# A minibinder against the phenylalanine-bearing loop of RelE

A phenylalanine followed by a proline marks a surface loop of RelE, an addiction module toxin from Treponema. This loop and the lysines around it form the site for a 77-residue helical minibinder. All structures and binding effects described here are computed in silico, not measured.

Target sequence: MAKKREFHEDEFEKIRLIPEAAEEYKKLDGSIKIEVDKKLAKLDKNPFLGFPLGNKANMDLTGFYKLYACGKSVRIVYRLLTPEKVEIIEVWGIGKRENMEAYKDVDDRKN

Starting binder sequence: SKEAAKILKIILKAFKKGKVSLSEVARVINKLARESGGDSKIWKKYEEYLEILEENEDNDEKIRKILEELIKFEEEQ

Predicted starting complex, target first:
Amino acid sequence: MAKKREFHEDEFEKIRLIPEAAEEYKKLDGSIKIEVDKKLAKLDKNPFLGFPLGNKANMDLTGFYKLYACGKSVRIVYRLLTPEKVEIIEVWGIGKRENMEAYKDVDDRKN
Amino acid sequence: SKEAAKILKIILKAFKKGKVSLSEVARVINKLARESGGDSKIWKKYEEYLEILEENEDNDEKIRKILEELIKFEEEQ
Repeated sequence: MAKKREFHEDEFEKIRLIPEAAEEYKKLDGSIKIEVDKKLAKLDKNPFLGFPLGNKANMDLTGFYKLYACGKSVRIVYRLLTPEKVEIIEVWGIGKRENMEAYKDVDDRKN
Repeated sequence: SKEAAKILKIILKAFKKGKVSLSEVARVINKLARESGGDSKIWKKYEEYLEILEENEDNDEKIRKILEELIKFEEEQ
């Protein structure tokens, strides 16, 4: 009864979480994880449903996309590998929408 | 722009005929959003419509309506 929900990457065709995003997923409440999983399932079927990001305030997020979960309270940031065919959807961040540091965190992860 | 409106008209016609999927429609809308080049009004409009598209994946009538509204918007730019 007290088991925490885990991310089941094998249930998705294209979705992959980078290690940092997997850690962020682990920290989410179970109800939020359910809503995130639903949104990732939609994204797995339709990779271009997210909104493209670009240059913002000293950050270049060109090539990344955002999608919201939990009625827009949670933001998923991802990029598409092989954009013409979209073989992999690489999730780089999952966190609260109001956390403006989330975009900076993704930008820093680009190293 | 009139160029973006022309592209949207082409994809709308193809979608009506069942020749393209929602994924291909979304790809075109997404490309046009990227190419709009920093005009925040245009970016916001595309963000609004992409949200509606995502919420209405199984509703072909709504998808066609979104495309018609985007065409009108782009013709006015």

In the starting model, binder helix 2 runs along target N46, F48 and P52, reaching Y65, P83 and E84. Binder helix 3 lies against target L49 and F51 and offers glutamates to target K39, K42, K66 and K72. Each round makes substitutions in the best design so far, initially the starting binder, and is compared with that design.

## Helix 3 and the loop beyond it

Round 1 combines E47→D and E57→A, and predicted binding is weaker. Binder E47 originally rests against target F51 and forms a salt bridge with K66, while binder E57 only grazes target K42, N46 and L49. The variant has no reliable pose. Aspartate may be too short to reach the lysine, but the two substitutions cannot be separated, and neither is kept.

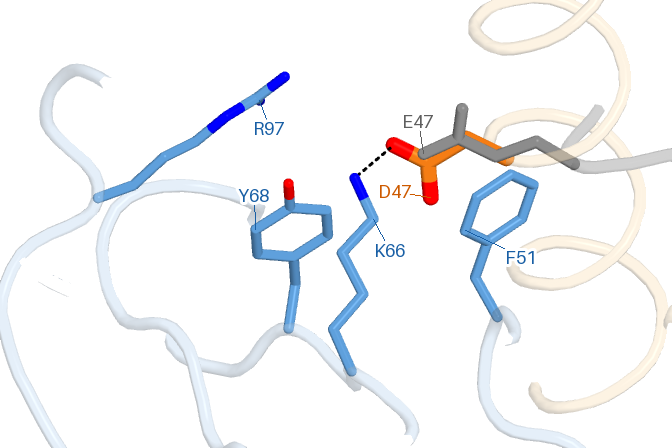
E47→D near target F51, K66 and Y68, with the old side chain in gray, the new one in orange and target residues in blue. Each close-up shows one of several predicted models, with close polar atoms joined by dashes; only those that persist from model to model count as bonds in the text.

With W43→S in round 2, predicted affinity decreases. The binder tryptophan lies against target F51, and the serine variant cannot be placed with confidence. Removing a large aromatic surface plausibly leaves the phenylalanine less well covered in this design. W43 stays.

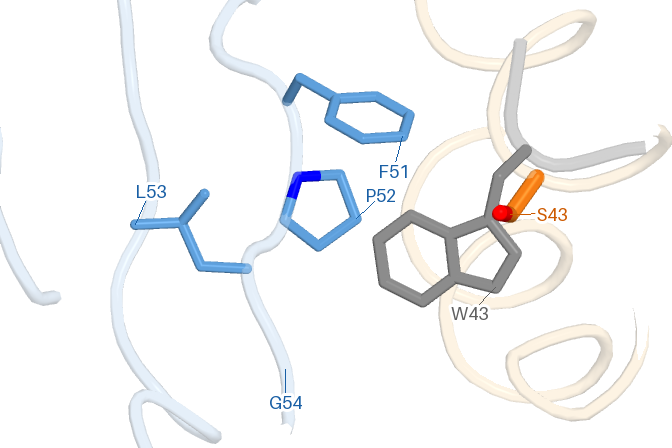
W43→S, overlaid on the earlier pose, beside target F51, P52, L53 and G54.

## Contacts along the target's N46–P52 loop

Round 3 introduces S23→V, which gives stronger predicted binding. Binder S23 makes a backbone hydrogen bond with target N46, whereas valine nestles against both N46 and F48. Binder L22 loses its contact with N46. Added nonpolar contact with the phenylalanine ring probably outweighs what is lost, and V23 is carried forward.

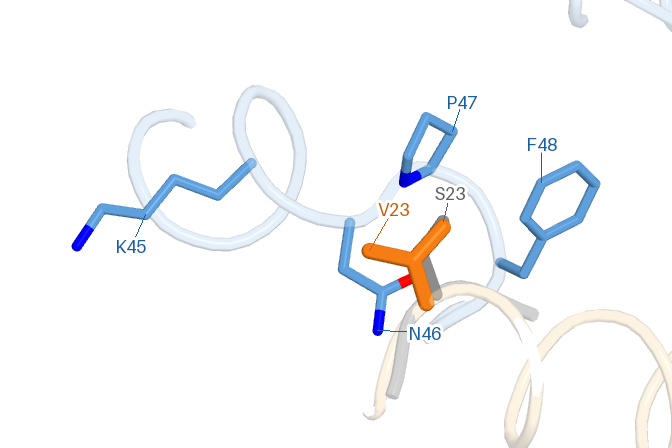
S23→V beside target K45, N46, P47 and F48.

N30→T and L50→M, paired in round 4, leave predicted affinity essentially unchanged. Binder N30 contacts target F48 and hydrogen-bonds to the backbone of F48 and G50; threonine instead touches P52. Methionine keeps the leucine's contact with target F51 and adds L49. Binder A33 and Y46 gain contact with F51, while binder A33 and R34 leave P52 and binder E54 loses a backbone hydrogen bond with target K42. Gains and losses may cancel, and the pair is not adopted.

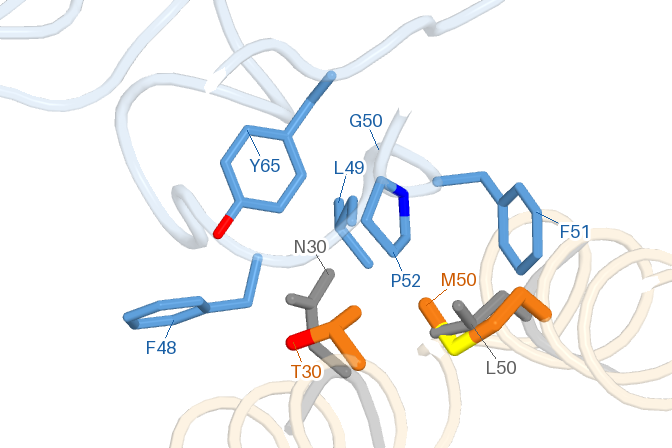
N30→T and L50→M around target F48, L49, G50, F51, P52 and Y65.

## Polar side chains of helices 2 and 3

In round 5, R27→M and E47→K make predicted binding much weaker. Binder R27 lies on target F48 and hydrogen-bonds to the backbone of P83 and E84, bonds that a methionine side chain cannot donate. Lysine at binder position 47 would put a positive charge beside target K66, in place of a salt bridge. No dependable pose emerges, and either change could be responsible. Both are dropped.

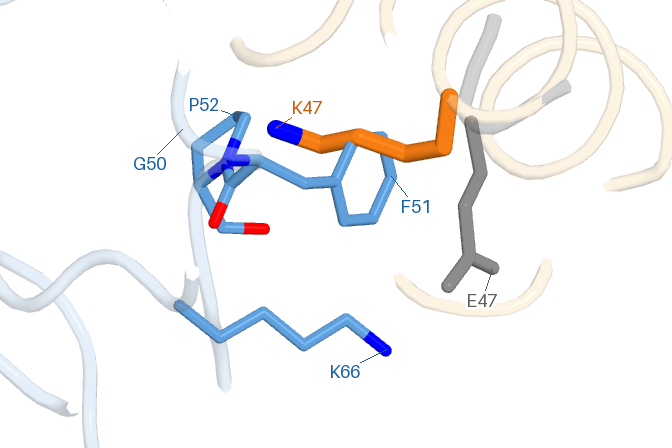
E47→K, superimposed on the earlier pose, with target F51, P52 and K66.

Round 6 tests N30→E with E47→D, and predicted affinity decreases sharply. The model settles on no clear arrangement. Glutamate lacks the amide with which binder N30 can donate hydrogen bonds to the target backbone, and aspartate shortens the partner of target K66. Their separate effects are unresolved, and the pair is discarded.

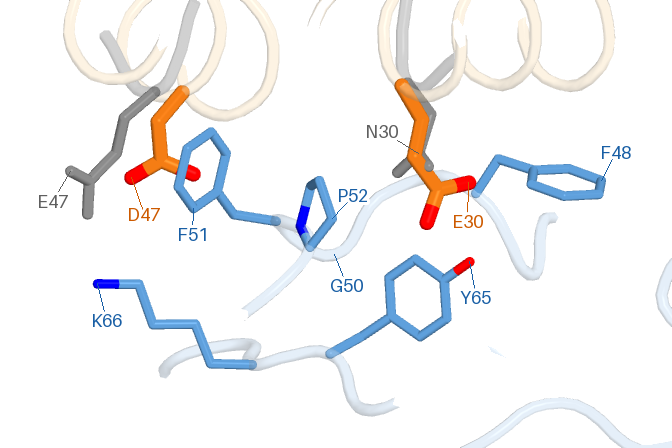
N30→E and E47→D, placed on the earlier pose, among target F48, G50, F51, Y65 and K66.

N30→D alone, in round 7, also yields far weaker predicted binding, with no trustworthy pose. Aspartate has nearly the shape of asparagine but replaces a hydrogen-bond donor with a negative charge. Since the threonine variant of round 4 is tolerated without the bonds to target F48 and G50, the likelier problem is charge held against the target backbone. N30 remains.

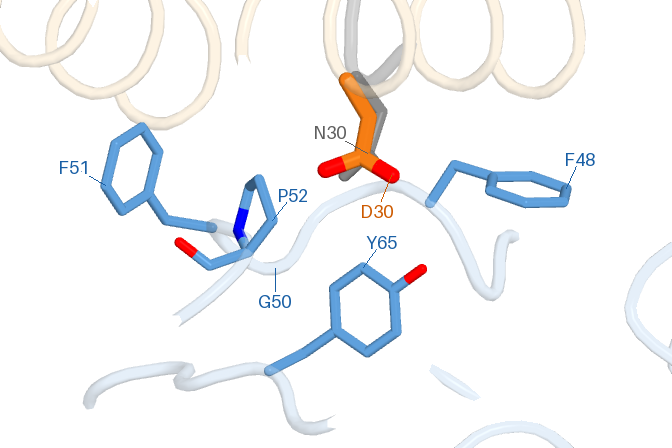
N30→D, overlaid on the earlier pose, near target F48, G50 and P52.

Round 8 joins V23→S to R27→Q, and predicted affinity falls steeply. The binder's placement becomes uncertain. Serine undoes the round 3 substitution that contacts target N46 and F48, and glutamine, shorter than arginine and uncharged, may not reach the backbone of target P83 and E84. Both could contribute, and neither is retained.

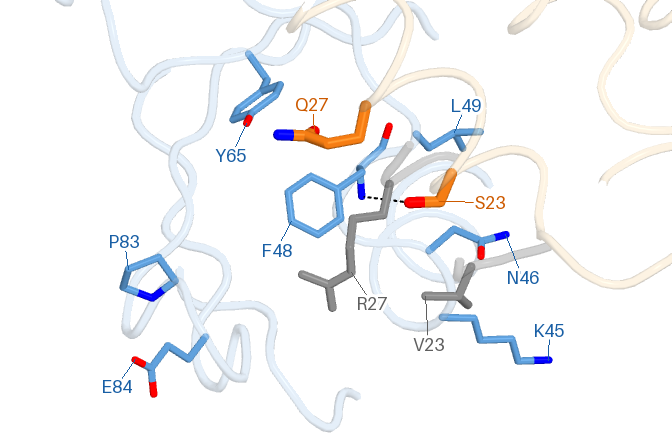
V23→S and R27→Q with target N46, F48, P83 and E84.

Predicted binding is much weaker with R34→P in round 9. Binder R34 leans on target P52 and hydrogen-bonds to Y65. Proline cannot supply that bond and, lacking a backbone NH, tends to disrupt helices. The variant has no convincing pose, so lost contacts and a distorted helix 2 both remain possible explanations. Arginine is kept.

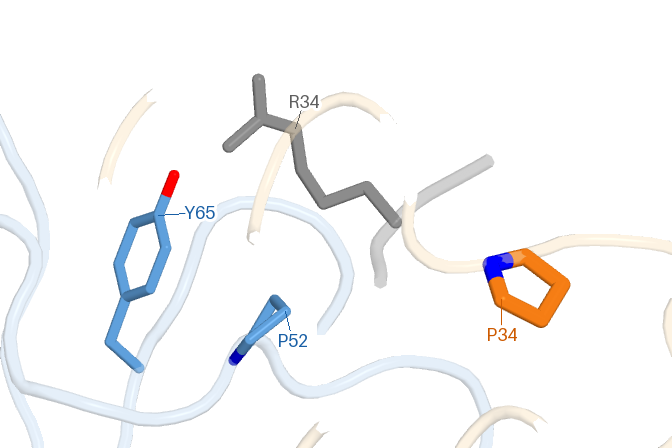
R34→P, superimposed on the earlier pose, next to target P52 and Y65.

## Target lysines and the F51–P52 surface

Round 10 makes E57→D, and predicted affinity increases. In the loop after binder helix 3, glutamate touches target K42 without forming a salt bridge; aspartate keeps the contact and forms one. The charge is the same, so the shorter side chain probably positions its carboxylate better. D57 joins the best design so far.

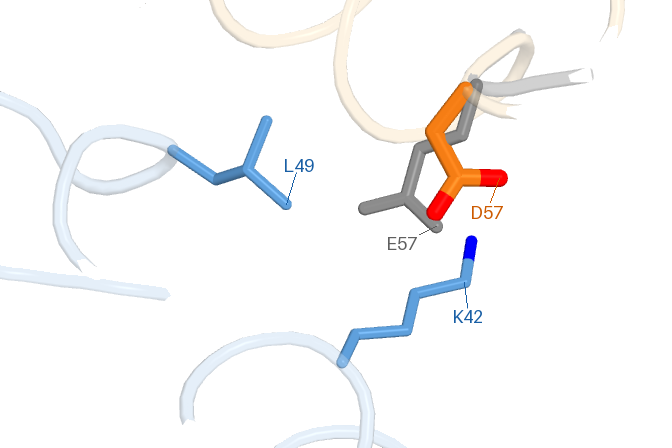
E57→D beside target K42 and L49.

The same shortening at another position, E47→D in round 11, greatly weakens predicted binding. No reliable complex is obtained. Tested alone, this substitution shows that negative charge is not sufficient here: the extra methylene of binder E47 probably lets it lie across target F51 and still reach K66. This could also account for rounds 1 and 6, without excluding effects of the other substitutions there. E47 stays.

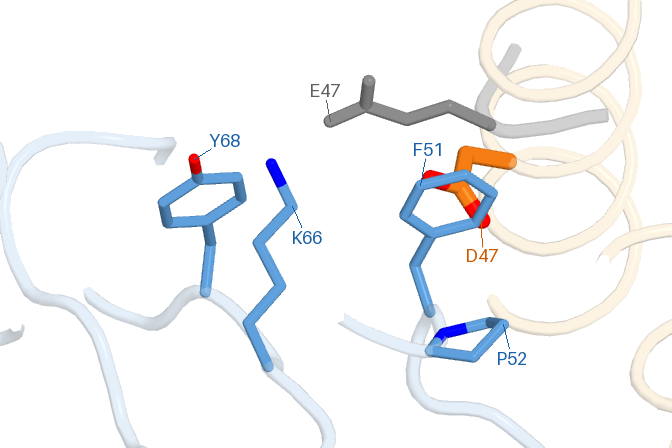
E47→D, placed on the earlier pose, near target F51, K66 and Y68.

A33→I in round 12 makes no appreciable difference to predicted affinity. Binder A33 touches target P52, and isoleucine extends to F51 as well. Binder L50 gains contact with target L49, but binder R34 loses contact with P52. The extra bulk appears to redistribute packing without improving it, and alanine is retained.

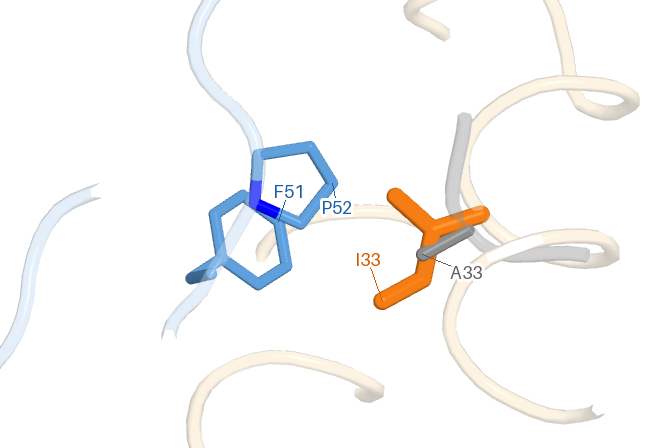
A33→I against target F51 and P52.

Round 13 tries E47→A, and predicted binding is far weaker, with the pose left undetermined. Alanine removes both the carboxylate that pairs with target K66 and most of the chain that covers F51. The result supports the inference that this position needs length as well as charge, and the substitution is rejected.

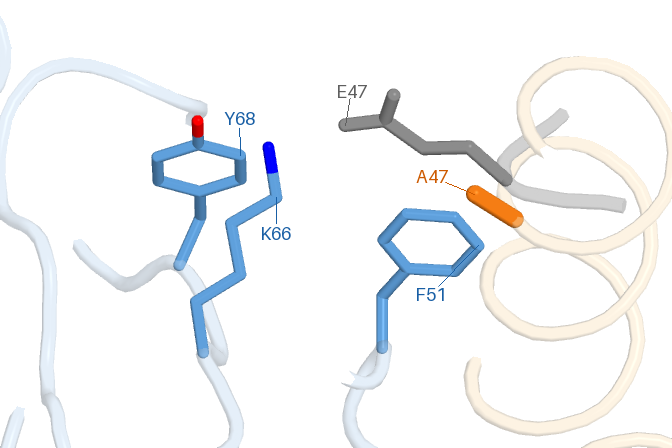
E47→A, overlaid on the earlier pose, with target F51, K66 and Y68.

## Helix 2 beside target F48

With R27→I in round 14, predicted affinity decreases greatly. The model cannot dock the variant with confidence. Isoleucine could in principle contact target F48, but its side chain cannot hydrogen-bond to the backbone of P83 or E84. Together with the methionine and glutamine variants, this suggests a need for arginine's long reach and polar tip. R27 is kept.

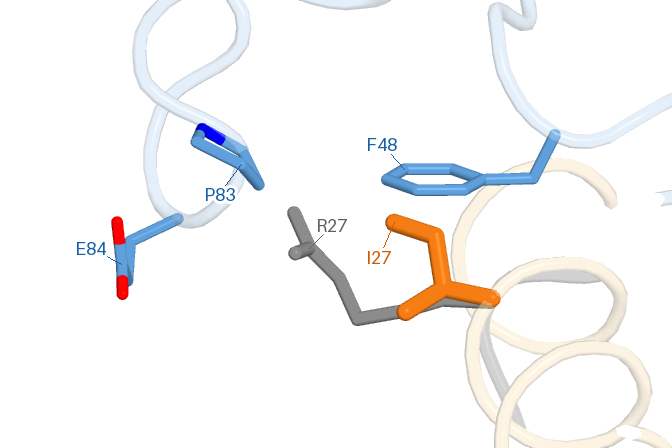
R27→I, superimposed on the earlier pose, near target F48, P83 and E84.

Round 15 introduces A26→S, and predicted binding is stronger. Binder A26 sits against target F48. Serine preserves that contact and adds a hydrogen bond to target N46, so the likely benefit is a new polar interaction for very little added volume. S26 is carried forward.

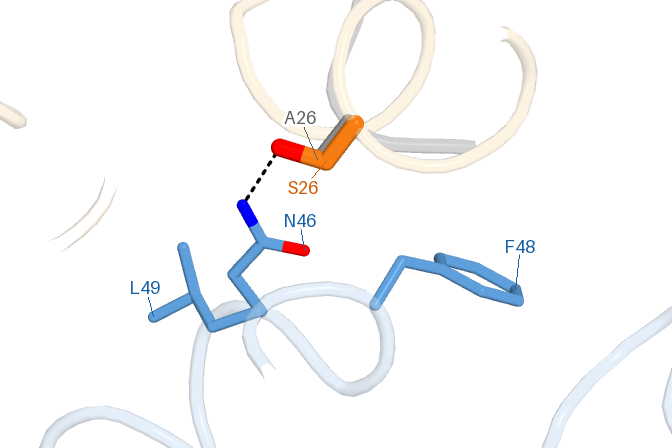
A26→S beside target N46, F48 and L49.

## Helix 3 from target F51 to K72

Round 16 combines W43→S with E51→Y, and predicted affinity increases. Binder W43 by now contacts target F51, L53 and G54, whereas serine only brushes F51. At binder position 51, a salt bridge with target K72 gives way to tyrosine packing against Y68 and K72. Elsewhere, binder E47 gains packing against target K66, binder D57 against K42, and binder E55 forms a salt bridge with target K39.

Because W43→S alone weakens predicted binding in round 2, the tyrosine may compensate for the missing tryptophan. However, E51→Y is never tested alone, and the rest of the binder has changed since then, so the gain belongs to the pair. Both are kept.

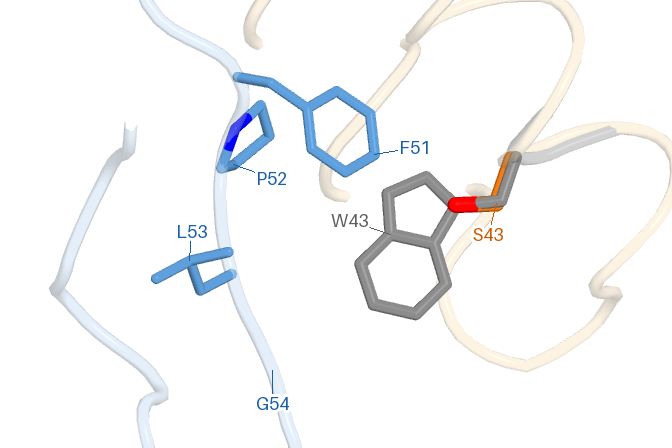
W43→S beside target F51, P52, L53 and G54.

## What the site asks of a binder

The best design overall carries S23→V, A26→S, W43→S, E51→Y and E57→D. Its interface is modelled with confidence, and its predicted binding is much stronger than that of the starting binder.

Final binder sequence: SKEAAKILKIILKAFKKGKVSLVEVSRVINKLARESGGDSKISKKYEEYLYILEENDDNDEKIRKILEELIKFEEEQ

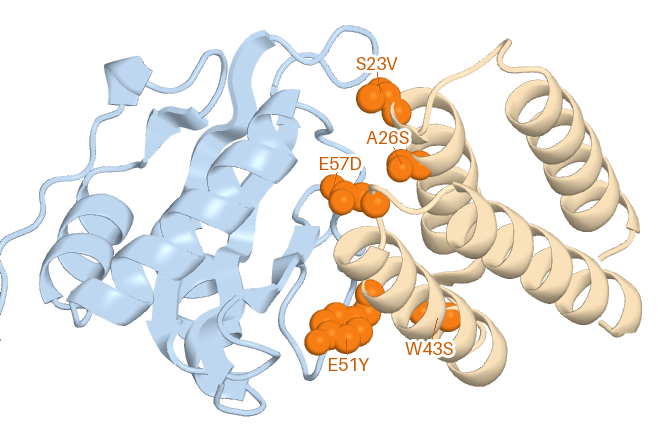
The final complex, with the target in pale blue, the binder in pale orange and side chains that differ from the start as orange spheres.

On binder helix 2, the predictions favor a compact nonpolar residue at 23 and a small hydroxyl-bearing one at 26, both facing target N46 and F48. They favor arginine at 27 to span F48 and the target backbone around E84, and a neutral polar residue at 30, where asparagine bonds to the backbone of F48 and G50. Binder R34 maintains contact with target P52 and Y65.

On helix 3 and the following loop, the predictions favor acids whose length matches their target lysines: glutamate at 47 for K66 and aspartate at 57 for K42. Binder E54 and E55 add salt bridges with target K39, though neither is varied. Binder L50 covers target F51, and tyrosine at 51 suits target Y68 and K72, at least alongside S43.

The predictions argue against shortening or neutralizing binder E47, placing a nonpolar residue at 27 or an acid at 30, and putting proline at 34. Removing W43 alone is unfavorable in the starting design, and extra bulk at 33 brings no predicted benefit.